A nanobody against the helical surface of FlgN

The surface this nanobody covers is built from helices, with aliphatic and aromatic side chains lying among charged and polar ones. It belongs to the flagellar protein FlgN from a Tissierellia bacterium, and the sequence shown may be a single domain. All structures here, and all gains, losses and ties, are computed rather than measured.

Target: MEELLRCKLKEANKFKELTQRINELSIKTEHVNVDSLIEERQGIIDNIDKINLTIKEEKSKEDYVETEEIKRINKEISRVFVKAYEIDNQIRKNINNELKTIKKILNHPDANTMFNIKI

Starting nanobody: EVQLQASGGGLVQAGGSLRLSCAASGRISSSNPFAWFRQAPGKEREFVTAIEWSLGFTSYTDSVKGRFTISRDNAKNTVYLEMNSLKPEDTAVYYCATAKKYLTLFNTEEEGYDYWGQGTQVTVSS

A model of the two together, with the target as the first chain:
């Protein structure tokens, strides 16, 4: 169990760092292709999902005991994900604000706005 | 290619409950976000709730917090929406949506989603 949780913590830290890089790159240049970073982050999520399945299997065993070290590592994992979620929220807010601006331009009732918008 | 089938809508009295289902087919990861949107007559489609299963994140629009619960069954590739304490204002067509390529863990805007279900009608009478 502890080894699985340490692996999960390592993946959680990679997820956070990569989310920070995406935030720094994608916002400043509006149309920068960050596809490789997004794909790498999705791969990290897939790895975490595999670890979570193995953790679930280990927890279902009758002899499973939650030690204080297991509790400590889980708390640290949770802190890392909370931080990563805060960064992800910033990315989402910036993207959605940009989309709202584009929608207002494209969905303006003036027909000239619909056909003459340069974006 | 992903296909989504939303079901479980119907007519219910105010204060009642419904459970919506969204079955996904095709190649989709358990980490892909799922969302429910709804569209009332004469209104724009609006965000209701989203789930990202692998990291355990959920989000709810304020008007449904504490009444609606989103969940996912990875074995069935199905997302659920438990709707309790239903109000006439909840009357809408409910759509499920997902994305295979996503910049954020989930999105509250419909442009964040690539694949959409047909929708299921929910009608709440007073």
């Amino acid at each position: 169990m502890e080894e699985l949780l340490r692996c999960k913590l390592k993946e959680a830290n990679k997820f956070k760092e990569l989310t920070q890089r995406i935030n720094e790159l994608s916002i400043k240049t509006e149309h920068v292709n960050v596809d490789s970073l997004i794909e790498e982050r999705q791969g990290i999520i897939d790895n975490i999902d595999k670890i979570n399945l193995t953790i679930k299997e280990e927890k279902s065993k009758e002899d499973y005991v939650e030690t204080e070290e297991i509790k400590r590592i889980n708390k640290e994992i949770s802190r890392v994900f909370v931080k990563a979620y805060e960064i992800d929220n910033q990315i989402r807010k910036n993207i959605n604000n940009e989309l709202k601006t584009i929608k207002k331009i494209l969905n303006h009732p003036d027909a000239n706005t619909m056909f003459n918008i340069k974006i | 290619e992903v296909q989504l089938q939303a079901s479980g809508g119907g007519l219910v009295q105010a204060g009642g409950s419904l459970r919506l289902s969204c079955a996904a087919s095709g190649r989709i990861s358990s980490s892909n976000p799922f969302a429910w949107f709804r569209q009332a007559p004469g209104k724009e489609r609006e965000f209701v709730t989203a789930i990202e299963w692998s990291l355990g994140f959920t989000s709810y629009t304020d008007s449904v917090k504490g009444r609606f619960t989103i969940s996912r069954d990875n074995a069935k590739n199905t997302v659920y929406l438990e709707m309790n304490s239903l109000k006439p204002e909840d009357t809408a067509v409910y759509y499920c949506a997902t994305a295979k390529k996503y910049l954020t863990l989930f999105n509250t805007e419909e442009e964040g989603y690539d694949y959409w279900g047909q929708g299921t009608q929910v009608t709440v009478s007073s």

Numbering is sequential along each chain, with no antibody scheme. Each step makes one substitution in the running best, initially the starting nanobody.

W to N at position 53, in CDR2, is predicted to be harmless. The tryptophan rests against the target's D49, whereas the asparagine finds no lasting partner, and binder L105 picks up a contact with target Y85. The large ring seems dispensable, but with no gain, the running best keeps W53.

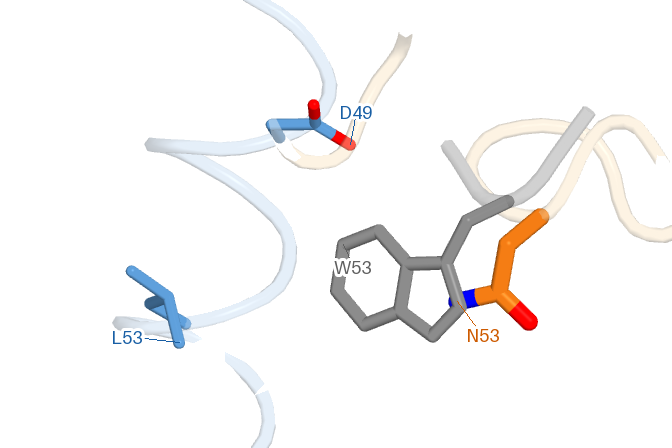
W to N at position 53 near target D49 and L53, with the old side chain gray, the new one orange and target residues blue. In every panel, a dashed line is a polar contact in that particular model; the discussion ignores those that don't recur across predictions.

F to G at position 106, in CDR3, gives a poorer predicted binder. The phenylalanine lies against target Y85 and R92, and the glycine variant cannot be placed reliably. Removing the side chain probably costs packing and loosens the loop.

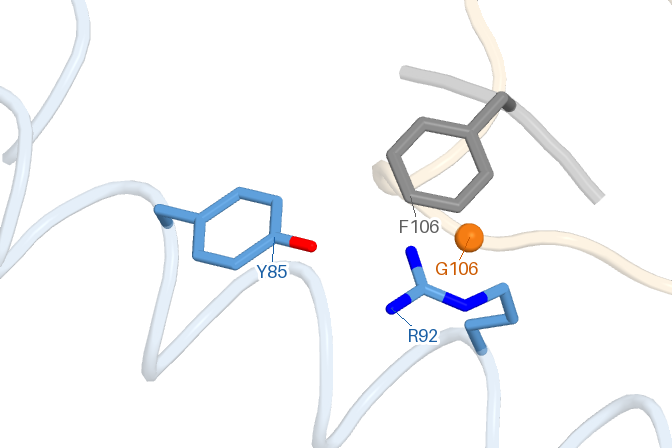
F to G at position 106, overlaid on the earlier pose, with target Y85 and R92.

With L to S at position 105, predicted affinity decreases. This CDR3 leucine touches target F15 and D88 and hydrogen bonds to D88 through its backbone. The variant's pose is uncertain. Serine could in principle keep a backbone bond, so the likelier loss is hydrophobic contact with F15.

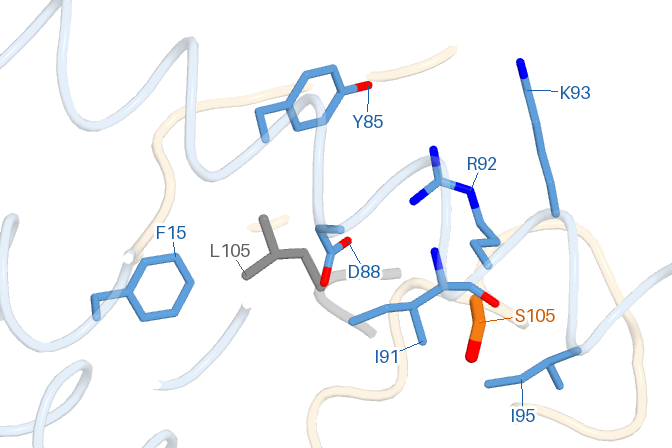
L to S at position 105, overlaid on the earlier pose, with target residues including F15 and D88.

N to W at position 107 comes out far behind in the prediction. The CDR3 asparagine only grazes target R92 and N96, and no dependable pose emerges with tryptophan. So light a contact hardly explains the drop, though a bulky indole might crowd the interface or distort the loop.

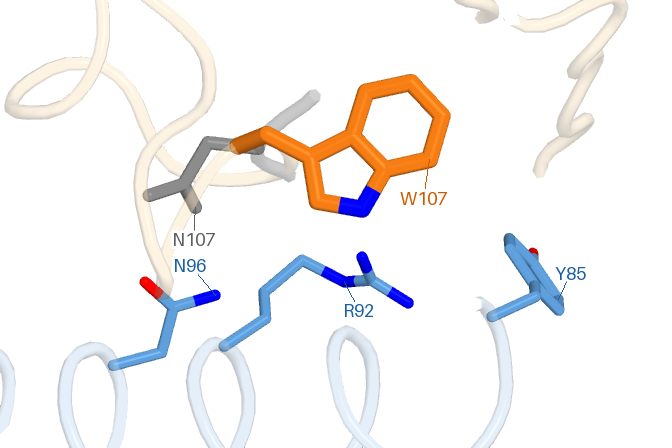
N to W at position 107, overlaid on the earlier pose, with target Y85, R92 and N96.

L to F at position 55, in CDR2, is predicted to be harmful. The leucine nestles among target F15, I45, I48 and F81, while the phenylalanine variant has no trustworthy placement. Both residues are hydrophobic, which suggests that this patch cares about size and shape too.

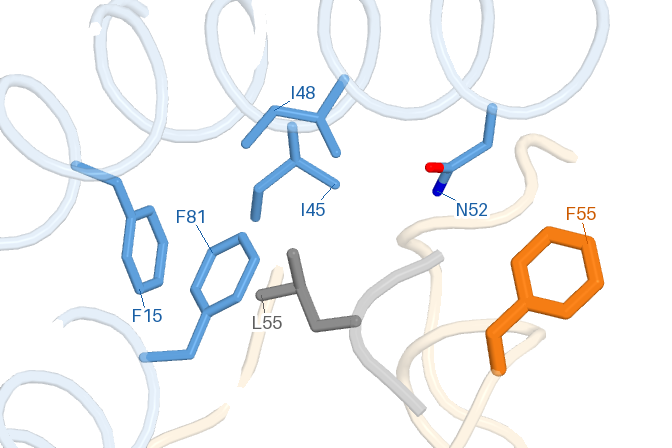
L to F at position 55, overlaid on the earlier pose, with target F15, I45, I48, N52 and F81.

After T to Q at position 104, the design is expected to be a much weaker binder. The CDR3 threonine fits against target D88, I91 and R92. With glutamine the model settles on no clear pose, perhaps because a long polar chain cannot use the space that suits a compact, branched one.

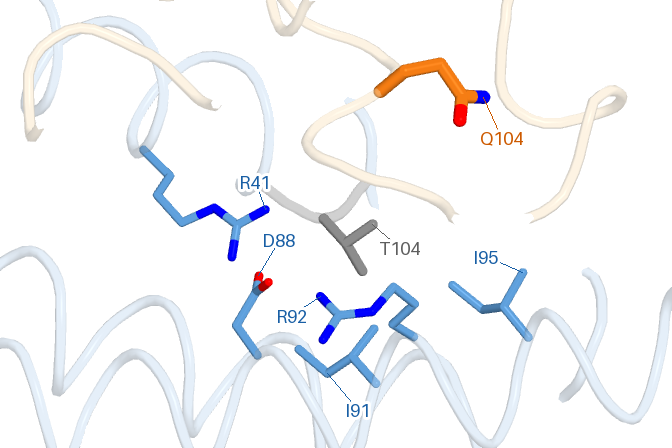
T to Q at position 104, overlaid on the earlier pose, with target residues including D88, I91 and R92.

L to D at position 103 comes out behind in the prediction. This CDR3 leucine contacts target I38, I91 and I95, and its backbone hydrogen bonds to R41. The variant's placement is doubtful, but burying a carboxylate among three isoleucines would plausibly cost hydration with little in return.

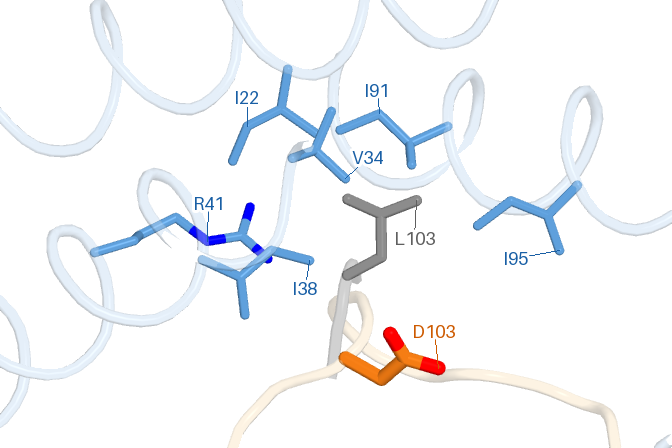
L to D at position 103, with target residues including I38, R41, I91 and I95.

F to L at position 106 gives a far better predicted binder. Leucine keeps the contact with target Y85 and gives up the one with R92, while binder T104 stops touching target D88. These losses do not explain the gain. Taken with the glycine result, it suggests that the site wants a hydrophobic side chain but accommodates leucine more easily than a rigid ring. L106 joins the running best.

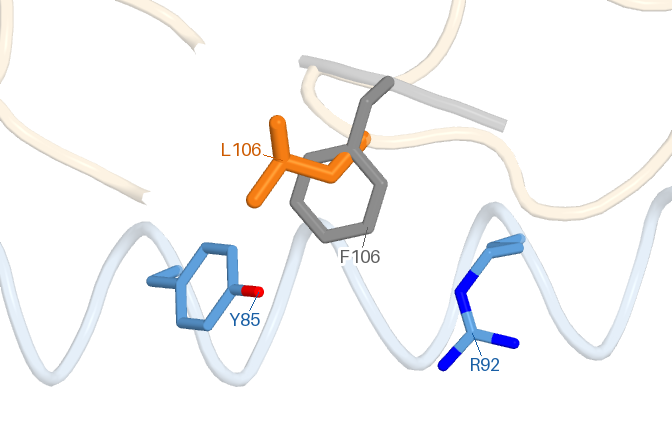
F to L at position 106, with target Y85 and R92.

Y to W at position 102, in CDR3, leaves predicted affinity about level. The tyrosine lies against target Q42 and bonds to it through its backbone. Tryptophan keeps both interactions and also reaches target F15, R41 and I45, but binder K101 loses its salt bridge to target E39. The changes may offset each other, so wider contact alone is no guarantee of a gain. Y102 stays.

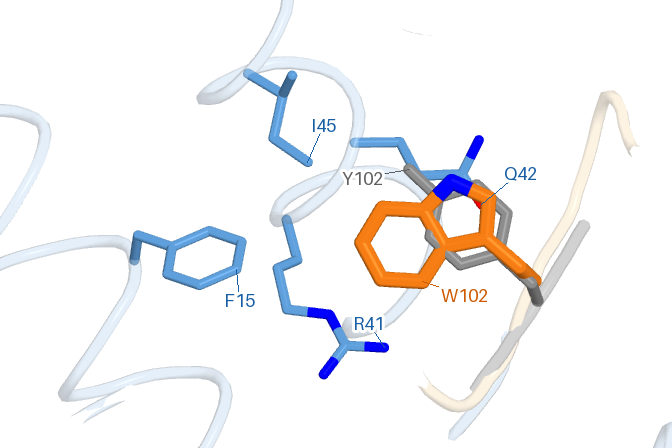
Y to W at position 102, with target F15, R41, Q42 and I45.

S to T at position 31, in CDR1, is predicted to be harmful. In the running best, the serine touches target I45 and hydrogen bonds to D46, whereas threonine holds no stable contact. Binder S30 and Y102 also lose their hydrogen bonds to target D49 and Q42, and binder L55 leaves I45. The extra methyl, branching right beside the backbone, may disturb how the loop sits.

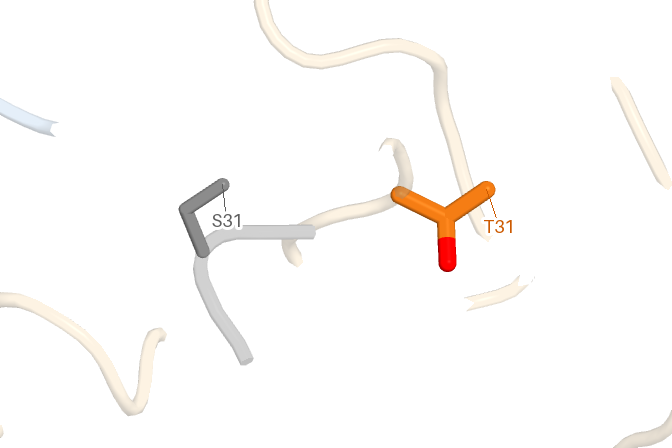
S to T at position 31, with the old binder overlaid on the new pose and no target residue near enough to draw.

With S to N at position 31, predicted affinity increases. Asparagine preserves the contacts with target I45 and D46 and adds a hydrogen bond to the backbone of Q42, although the salt bridge from binder K101 to target E39 goes. The amide probably offers extra reach without threonine's early branch. The running best now carries N31 and L106.

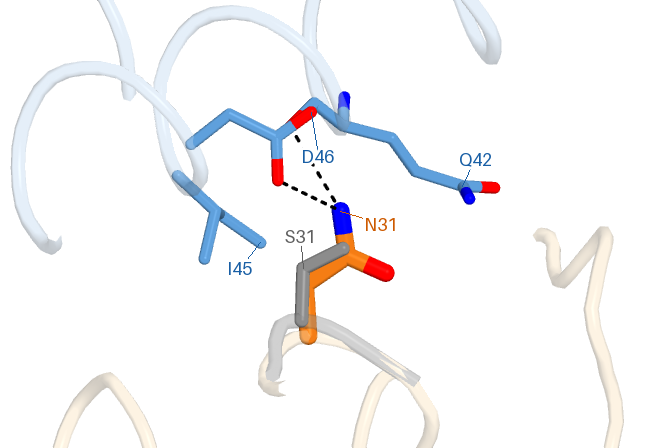
S to N at position 31, with target Q42, I45 and D46.

T to P at position 104 makes a much poorer predicted binder. Threonine at this stage touches target I91 and R92, and proline retains only R92. Next door, binder L103 loses its backbone bond to target R41. Binder N31 also loses its bond to target Q42, and binder K101 leaves target D35. Proline restricts the backbone and lacks an amide hydrogen, so it may bend the loop out of register.

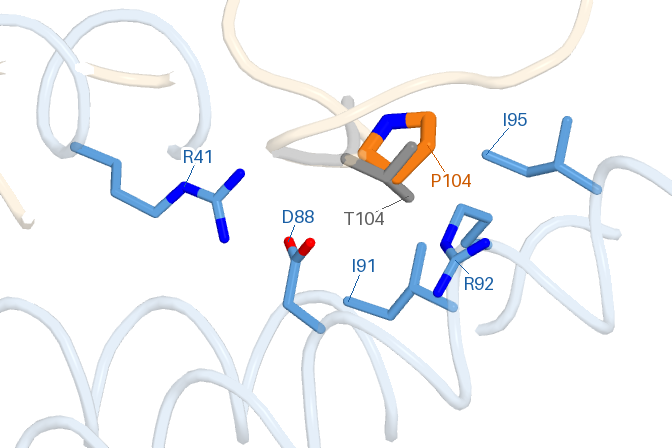
T to P at position 104, with target R41, D88, I91, R92 and I95.

Predicted affinity decreases sharply with F to L at position 57, in CDR2. The phenylalanine spans target F81 and Y85, but leucine reaches only Y85. Binder E111 loses its salt bridge to target K103, while binder K101 regains one to E39. The same exchange is predicted to help at 106, but here the ring seems necessary to cover both target aromatics.

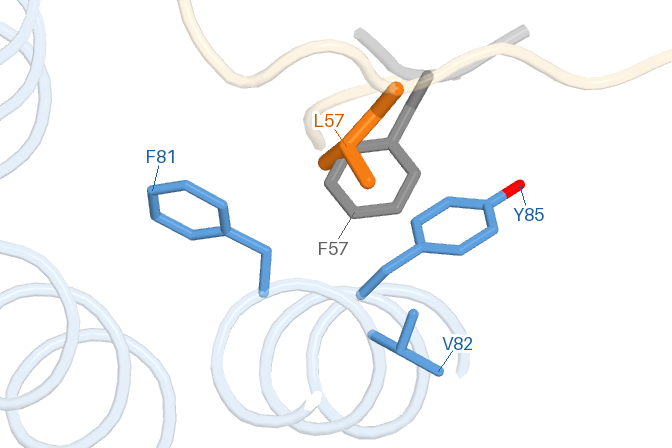
F to L at position 57, with target F81, V82 and Y85.

Y to F at position 102 is expected to yield a weaker binder. The ring still lies against target Q42, but the backbone hydrogen bond switches from Q42 to R41. The missing hydroxyl has no identified partner, so the cause is unclear. Since tryptophan is tolerated, a ring with a polar group may suit this spot.

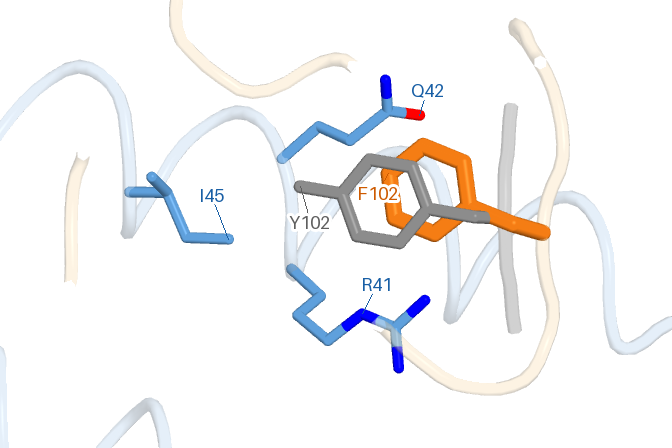
Y to F at position 102, with target R41, Q42 and I45.

N to L at position 107 is predicted to be very harmful. Asparagine's light touch on target R92 and N96 gives way to a complex that cannot be modelled with confidence. Leucine is close to asparagine in size, so bulk alone is unlikely to explain both this and the tryptophan result. Asparagine's polarity or backbone preferences may support the loop.

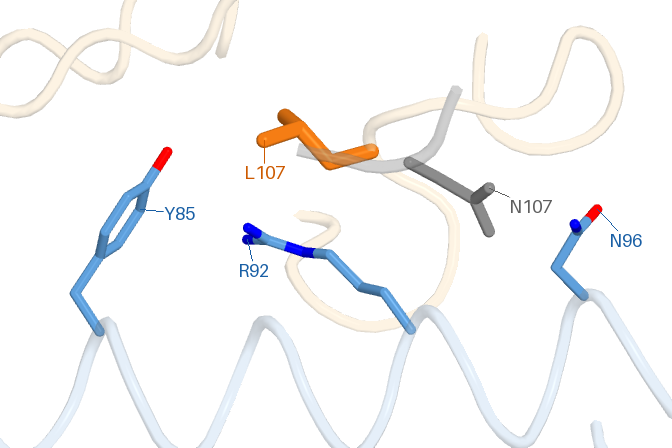
N to L at position 107, with target Y85, R92 and N96.

E to F at position 111, in CDR3, comes out far behind in the prediction. The glutamate touches target L99 and K103 and forms a salt bridge with the lysine, while phenylalanine keeps only L99. Binder N31, S54 and L55 lose contacts with target Q42, D49 and I45, respectively. New salt bridges from binder K101 and D114 to target E39 and K118 do not compensate, which suggests that the original charge pair helps position the nanobody.

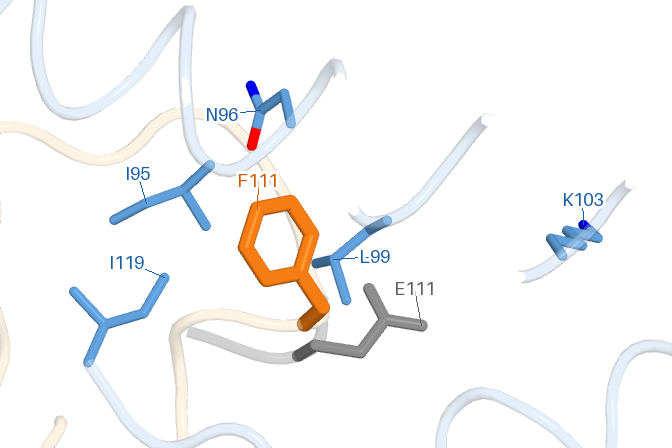
E to F at position 111, with target residues including L99 and K103.

With Y to G at position 102, predicted affinity decreases steeply. Tyrosine's packing and backbone bond with target Q42 disappear, and glycine merely brushes target I38, R41, K118 and I119. Binder N31 and K100 also lose their bonds to Q42, and binder L55 leaves target I45. Binder L103, L105 and D114 find new partners in target V34, R41 and K118, so the ring probably holds the surrounding contacts in their original arrangement.

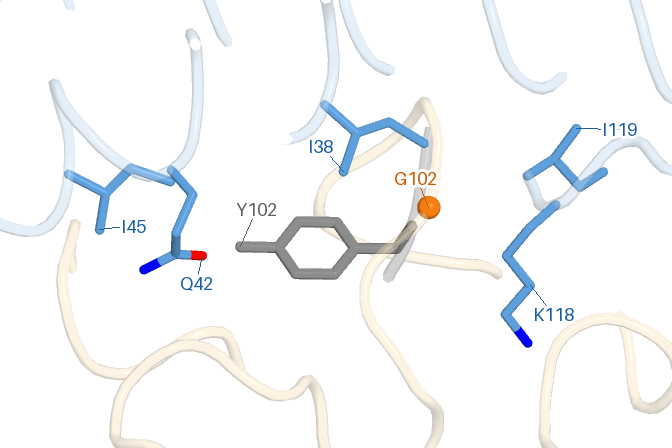
Y to G at position 102, with target I38, Q42, I45, K118 and I119.

N to F at position 31 produces a far poorer predicted binder. The hydrogen bonds to target Q42 and D46 vanish, the ring settles against I45, I48 and F81, and the pose shifts. Binder L55 loses target F15 and I45, as though the new ring were competing for its patch. Binder S29 takes over from S54 in bonding to target D49, and binder F57 and K101 gain contacts with target V82 and Q42, without making up the loss.

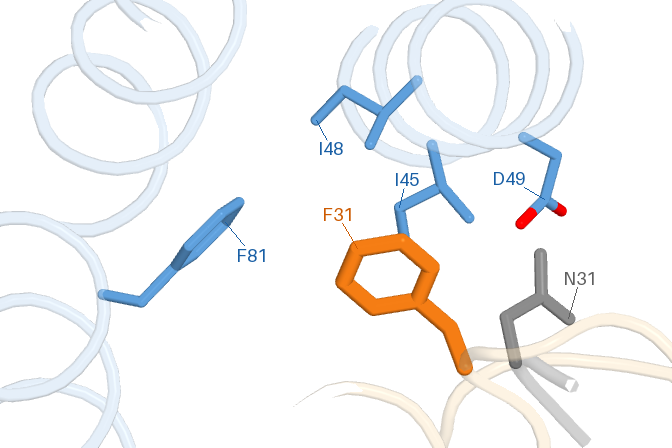
N to F at position 31, with the old binder overlaid on the new pose, beside target I45, I48, D49 and F81.

The best design overall carries F to L at position 106 and S to N at position 31. It is a far better predicted binder than the start, and its interface is modelled with confidence.

Final nanobody: EVQLQASGGGLVQAGGSLRLSCAASGRISSNNPFAWFRQAPGKEREFVTAIEWSLGFTSYTDSVKGRFTISRDNAKNTVYLEMNSLKPEDTAVYYCATAKKYLTLLNTEEEGYDYWGQGTQVTVSS

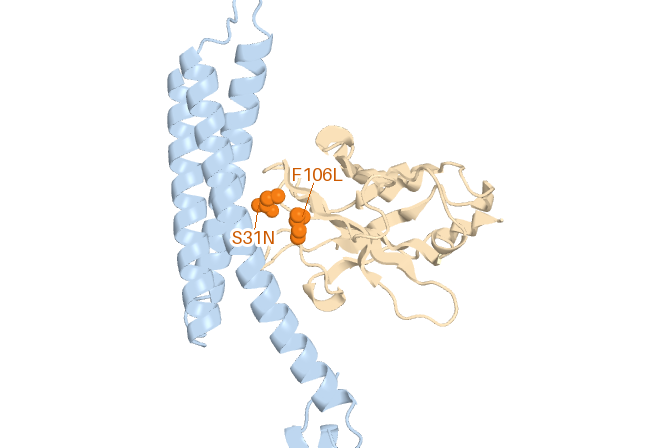
The final complex, with the target pale blue, the binder pale orange and the changed side chains as orange spheres.

For this target, the predictions favor well-fitted hydrophobic side chains at the core. Binder L55 sits among target F15, I45, I48 and F81, binder L103 among I22, I38, I91 and I95, and binder L105 against F15. Binder position 57 favors an aromatic ring across target F81 and Y85, while position 106 favors leucine against Y85.

Around that core, the predictions favor asparagine at binder position 31 for target Q42 and D46, tyrosine or tryptophan at 102 against Q42, threonine at 104, asparagine at 107, and glutamate at 111 opposite target K103. They argue against polar or charged replacements for the core leucines, phenylalanine at 31, 55 or 111, hydrophobic residues at 107, and glycine or proline where tried in the contacting stretch of CDR3.